Interviewer: What is the target?

Designer: A putative aminodeoxychorismate lyase from Schizosaccharomyces pombe.

Interviewer: And the site?

Designer: A surface of strands, loops and a helix, mixing hydrophobic and polar side chains with several arginines and lysines.

Interviewer: The target sequence is: MEESNLFETTLYDGELFLLPSHLQRMKASAKSLGYSWPGEQYIENKLREAVQDTSMARVRWELSKAGDVTVQIVPIQTLEKAPYTLILDKQPSSTEKNPSCINKMTNRAIYIEAMNRNDAQYSKAQDVLLYNHQGFVTEATIFNVAFHRNGQWITPSLKHGLLSGTMRKNLLENGSIHEDDKGLLQKDNLKNGEQVLLFNSFRKVCKGVLIIQPEKACELLKKKDSSEKLS

Our first lead, a three-helix minibinder, is: PTLEELERMIAEMERKIKAGTISTEEFQRRWAAFFRALRNVQGISEETRRDLLLESDFLQDAFAGLF

Folding the sequences together gives this model.
């Protein structure tokens, strides 16, 4: 059986964003899965050495079962981005039983399949919103999410099966979002065109717009065919 | 490099991400090649350059979240 590495990704912009939370999450997974843990300070030292000549970068590090740490960086630029289009998935996913949804592991098939079945393209600022078989909203393929309800931004409960995101934790701790303890975030309670927040440690908080049943994508394809008839 | 070539580079990176067939090393190599090509391309508007850069940054979001 091929062994998987644990990995973490964050933003460096002069500081390693939410590094303590990233290290805590990796350590918990390492303990649960029997990985050798080389210590937080050891990992932090390798990360700081890797970024010392860079002003802004995506930082990724991996931990092998033997405790080896590798670091990769990609320099990036600050860009003002258009909002994401968040497409409600055509079908539910069994996220609550999938270890790859609870741990940050390299098997991302459930998320890639969701993108593909909805014909979503990352390069066009599109993501897909998942929900479980009980109808509860969980997360997007590369973001945790929040919706505005009753004057607050609320985010799906972890009990419905989703990654305990580091940015999600940060936003909960500072009061910017609240956990959906009343179960309001269900597939059938969403409204086409409503605003959503999308967040992870790399992009922090992004804005998005929810699209239910990609009727506009189908209409665009139909309009393209109709324009050929008009000429 | 041409605009059409840059567009193909974006499309191929997206395809490999959505096929689950791109390694970290391959993504970094393709990203670096795209960025160099974007810096060296001539005859495109500032708006087009910004759009291409944004598309590539959205692919960075995807890769960071998936791999």
């Amino acid at each position: 059986m091929e062994e998987s590495n644990l990995f973490e990704t964050t933003l460096y912009d002069g500081e390693l964003f939410l590094l303590p939370s990233h290290l805590q999450r990796m350590k918990a997974s390492a303990k649960s899965l029997g990985y050798s843990w080389p210590g937080e300070q050891y990992i932090e030292n390798k990360l700081r050495e890797a970024v010392q000549d860079t002003s802004m970068a995506r930082v990724r590090w991996e931990l092998s079962k033997a405790g080896d740490v590798t670091v990769q960086i990609v320099p990036i630029q600050t860009l003002e981005k258009a909002p994401y289009t968040l497409i409600l998935d055509k079908q539910p996913s069994s996220t609550e039983k999938n270890p790859s949804c609870i741990n940050k592991m390299t098997n991302r098939a459930i998320y890639i399949e969701a993108m593909n079945r909805n014909d979503a393209q990352y390069s066009k600022a599109q993501d897909v919103l998942l929900y479980n078989h009980q109808g509860f909203v969980t997360e997007a393929t590369i973001f945790n999410v929040a919706f505005h309800r009753n004057g607050q931004w609320i985010t799906p409960s972890l009990k419905h099966g989703l990654l305990s995101g580091t940015m999600r934790k940060n936003l909960l701790e500072n009061g910017s979002i609240h956990e959906d303890d009343k179960g309001l975030l269900q597939k059938d309670n969403l409204k086409n065109g409503e605003q959503v927040l999308l967040f992870n440690s790399f992009r922090k908080v992004c804005k998005g717009v929810l699209i239910i049943q990609p009727e506009k994508a189908c209409e665009l394809l139909k309009k393209k065919d109709s324009s050929e008839k008009l000429s | 490099p041409t605009l059409e070539e840059l567009e193909r580079m974006i499309a191929e990176m997206e395809r490999k991400i959505k096929a689950g067939t791109i390694s970290t090393e391959e993504f970094q190599r393709r990203w670096a090649a795209f960025f160099r090509a974007l810096r060296n391309v001539q005859g495109i508007s500032e708006e087009t350059r910004r759009d291409l850069l944004l598309e590539s940054d959205f692919l960075q979001d995807a890769f960071a979240g998936l791999f």

What are the comparisons based on?

Designer: Every structure and binding outcome here is computed, not measured.

Interviewer: Should K18N, F58P and F67H together count as a gain of binding?

Designer: No, a large loss is predicted. Binder Pro58 gives up phenylalanine's packing against target Tyr84, Ser123 and Ala125, and may distort helix 3. Binder Asn18 keeps only a backbone hydrogen bond, while His67 moves toward target Glu139. The blame can't be separated.

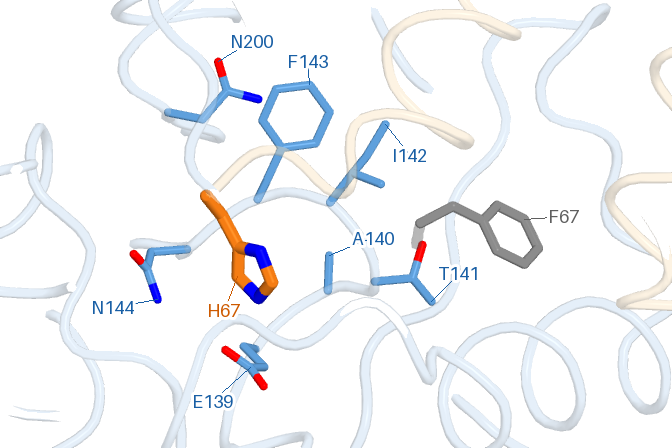
F67H near target Glu139 and Ile142, overlaid with the old side chain gray, the new orange and target residues blue. Throughout, dashed lines are the polar contacts of just the one model drawn; the text follows the consensus of the predictions, so the two can differ.

Interviewer: Would the R50K, E55Q, A64D variant outcompete the current lead?

Designer: Plausibly not; they look evenly matched in prediction. The pose shifts, and in helix 3, Asp64 gains a salt bridge with target Arg58 while Gln55 loses one with target Lys124. Those changes may cancel.

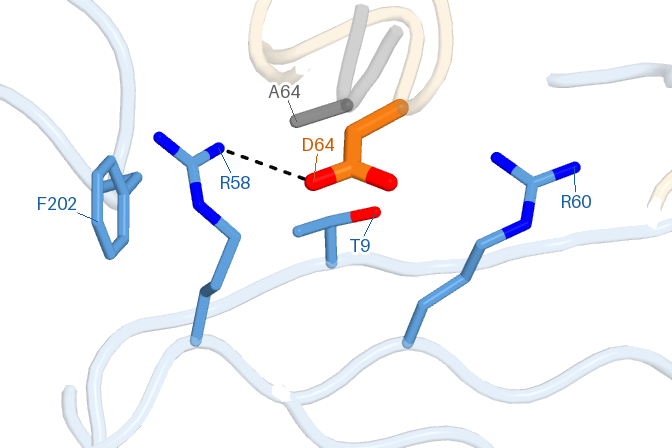
A64D beside target Thr9, Arg58 and Arg60.

Interviewer: Is K18V with E55T and L66Y likely to gain or lose affinity?

Designer: It's predicted to lose heavily. Binder Lys18, Glu55 and Leu66 originally touch target Asn116, Lys124 and Tyr122, respectively. The variant can't be placed reliably, so its contacts offer no explanation.

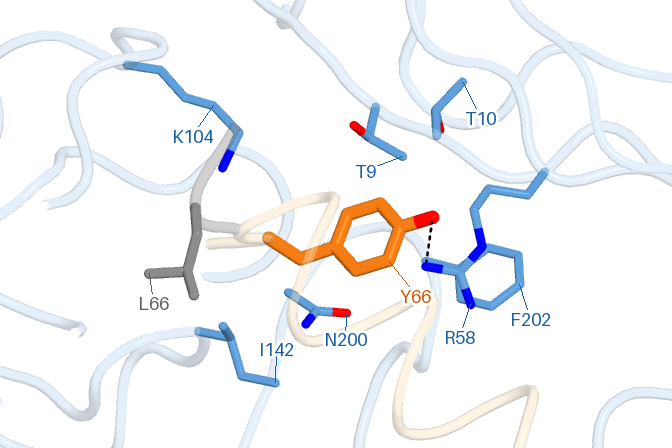
L66Y overlaid near target Thr9, Lys104 and Phe202.

Interviewer: How do you rate K18N plus E55Q for affinity?

Designer: Probably negative, though the prediction leaves doubt. In helix 1, Lys18 lies against target Met115 and Asn116 and hydrogen-bonds to the target's Ala120 backbone. The shorter asparagine retains only its backbone bond to Asn116, and the bridge to target Lys124 also goes.

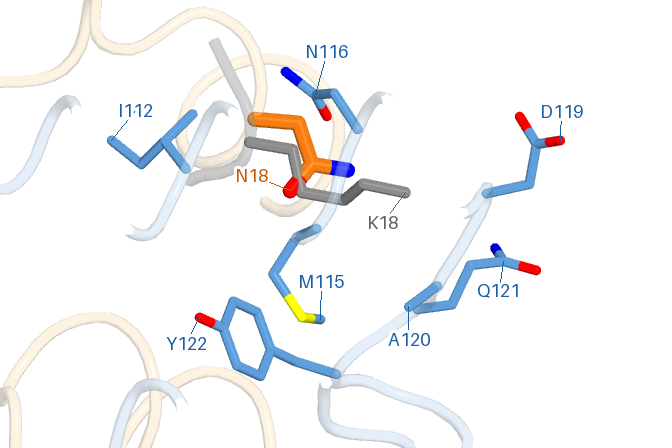
K18N beside target Met115, Asn116 and Ala120.

Interviewer: Is K18S, G65A, F67H a gain-of-binding variant?

Designer: No, modelled binding falls. Binder Ser18 only grazes the target helix, and His67 loses phenylalanine's contact with target Ile112. New packing between binder Ala65 and target Ile142 apparently doesn't compensate.

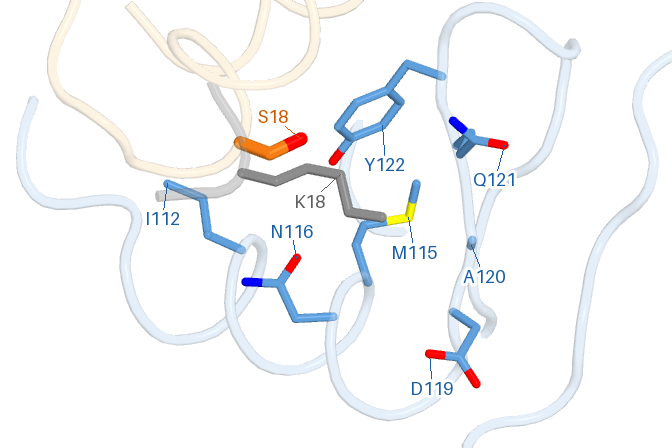
K18S near target Ile112, Asn116 and Tyr122.

Interviewer: Would K18N, R50K and Q60E beat the current lead?

Designer: No, that variant is expected to lose. Binder Lys50 and Glu60 form salt bridges with target Glu80 and Arg58, respectively. But Asn18 again lacks lysine's reach, and the bridge to target Lys124 disappears, which may outweigh the gains.

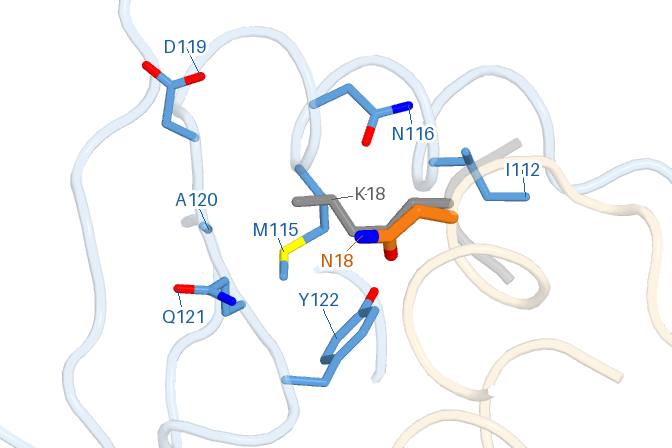
K18N with target Met115, Asn116 and Tyr122.

Interviewer: Which way is affinity likely to move with F35H, F58V and Q60E?

Designer: Sharply down, by prediction. In helix 2, His35 lets go of target Gln77, and in helix 3, Val58 no longer reaches target Tyr84. Lost packing and valine's poor fit in helices could both matter, despite binder Glu60 pairing with target Arg58.

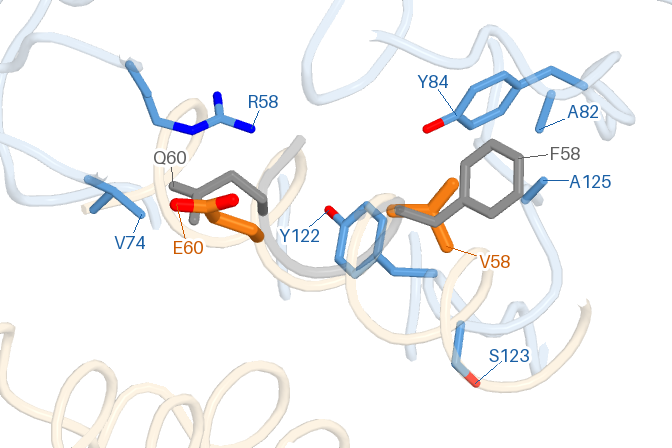
F58V and Q60E near target Arg58, Tyr84 and Ser123.

Interviewer: Is Q60Y with A62F positive, negative or null?

Designer: Strongly negative for computed affinity, with no dependable pose. In the current lead, Gln60 hydrogen-bonds to target Arg58, and Ala62 sits against target Tyr122. Aromatic rings might crowd that face, but that is conjecture.

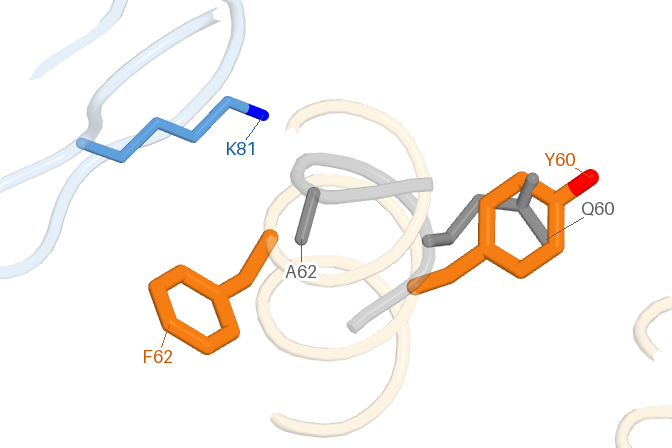
Q60Y and A62F overlaid, with target Lys81.

Interviewer: Should Q60E plus L66Q be considered a gain?

Designer: No, predicted binding is far weaker. At the end of helix 3, Leu66 nestles against target Arg108, Tyr122 and Ile142. Glutamine adds hydrogen bonds to the target, including Arg108 and Tyr111, but leaves Tyr122. Binder Glu60 again pairs with target Arg58. These contacts don't readily explain so large a loss.

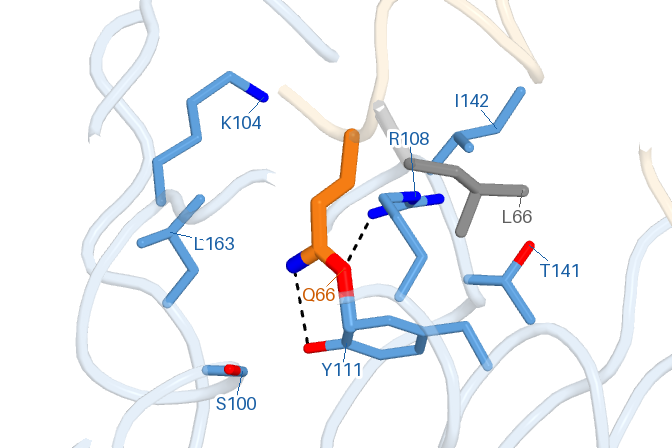
L66Q overlaid near target Arg108, Tyr111 and Ile142.

Interviewer: Would L66G with F67H outcompete the current lead, still our starting design?

Designer: Yes, it's predicted to, and both substitutions carry forward. Binder His67 leaves target Ile112 for a pocket including Ile142, Phe143 and Leu163, and hydrogen-bonds to target Glu139. Binder Gly66 trades packing for a backbone bond with target Ser201. Histidine also appears in losing variants, so glycine's flexibility may help it settle favorably.

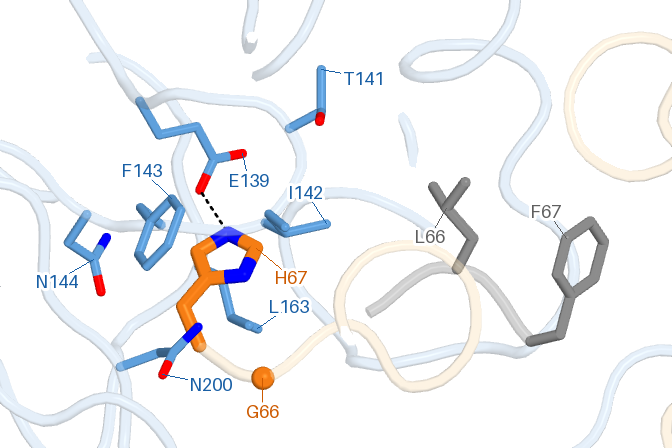
F67H and L66G overlaid near target Glu139, Phe143 and Leu163.

Interviewer: Are E55Q, F58L and G66L likely to raise or lower affinity?

Designer: Likely neither; modelled affinity holds, and the current lead stays. Binder Leu58 keeps contact with target Tyr84, Ser123 and Ala125. Binder Leu66 finds target Thr9, Asn200 and Phe202, perhaps offsetting Gln55's missing salt bridge. Glycine therefore seems dispensable here.

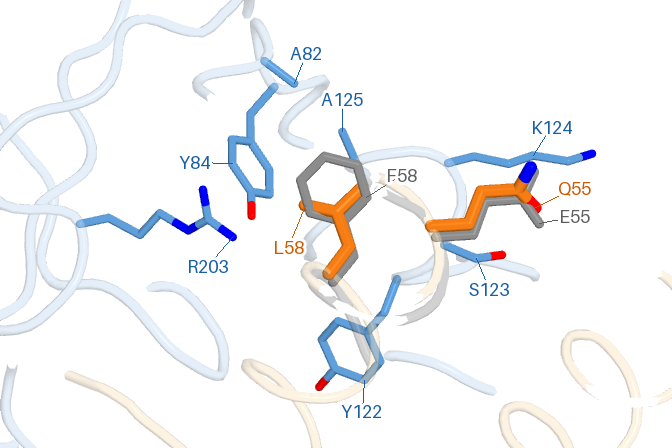
F58L and E55Q beside target Tyr84, Ser123 and Lys124.

Interviewer: How would you rate K18S, F63A and A64Y?

Designer: Null, most likely, in the predictions, so none is kept. Binder Ser18 and Ala63 shed packing, while Tyr64 spreads across target Arg58, Arg60, Gln72 and Val74. Its broad ring may repay those losses.

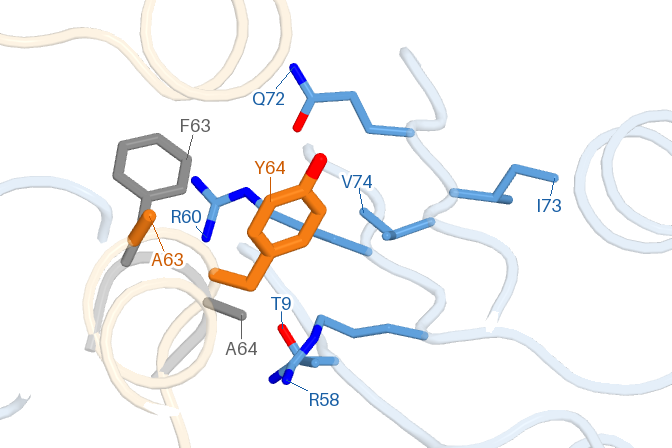
A64Y and F63A near target Arg58, Arg60 and Val74.

Interviewer: Does D57E with F58L and A64D count as a gain?

Designer: Yes, a slight predicted gain, making this the current lead. Binder Glu57 keeps aspartate's bridge to target Arg58, loses the one to target Arg203 and reaches target Gln77. Binder Asp64 also pairs with Arg58, while Leu58 preserves most packing. Extra negative charge around that arginine plausibly helps, though no substitution is isolated.

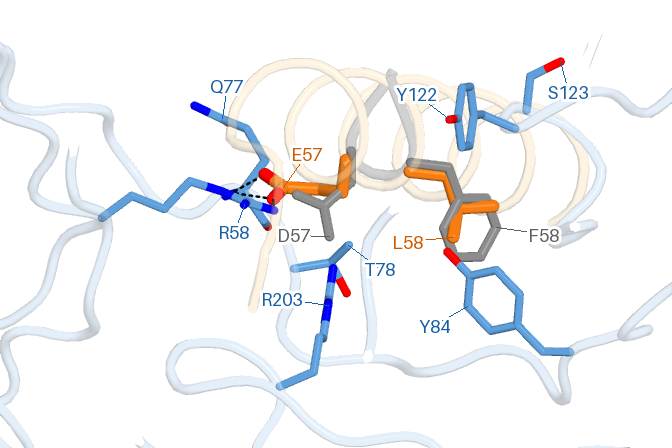
F58L and D57E beside target Arg58, Gln77 and Tyr84.

Interviewer: Would G65Q, G66L and H67F outcompete that design?

Designer: Yes, narrowly in the predictions, and all three are kept. Binder Gln65 hydrogen-bonds to target Lys104 and rests against target Ile142. The histidine's pocket is vacated, but binder Leu66 regains target Tyr122 and Ile142, and Phe67 returns to target Ile112. The combined packing may tip the balance.

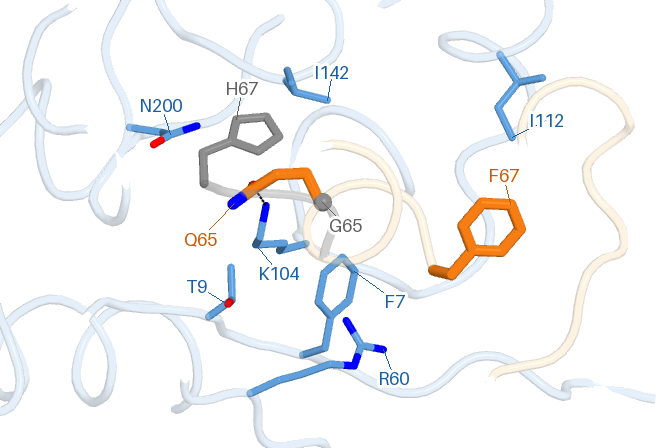
H67F and G65Q overlaid near target Lys104, Ile112 and Ile142.

Interviewer: Which design is best overall?

Designer: That one, predicted to bind far better than the start. Its net substitutions are D57E, F58L, A64D and G65Q, giving: PTLEELERMIAEMERKIKAGTISTEEFQRRWAAFFRALRNVQGISEETRRDLLLESELLQDAFDQLF

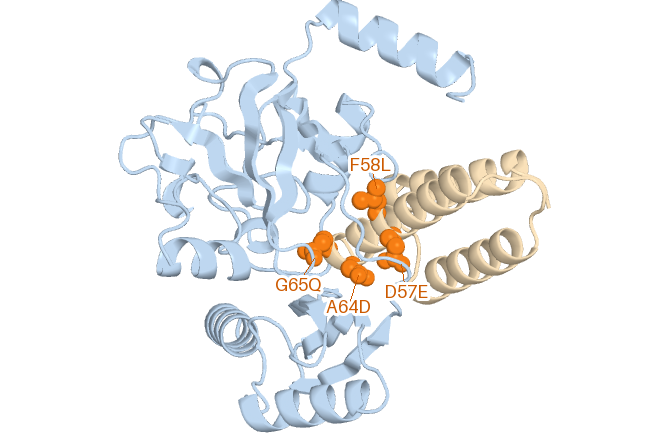
The final complex, with the target pale blue, the binder pale orange and side chains differing from the start as orange spheres.

Interviewer: So what does this target want from a binder?

Designer: The predictions favor an acidic helix 3, with Glu57, Asp61 and Asp64 around target Arg58, and Asp61 also meeting target Arg203. They favor leucine or phenylalanine at binder position 58 and a tail of Gln65, Leu66 and Phe67, with Gly66 and His67 as an alternative. In helix 1, Glu14 hydrogen-bonds to target Ser123, and the long Lys18 reaches target Ala120.

They disfavor variants with proline or valine at binder position 58, paired aromatics at 60 and 62, or a shorter residue at 18 without compensation. Variants carrying binder Glu60, Gln66 or Tyr66 also fare poorly. All these substitutions come in combinations, so each warning is an inference.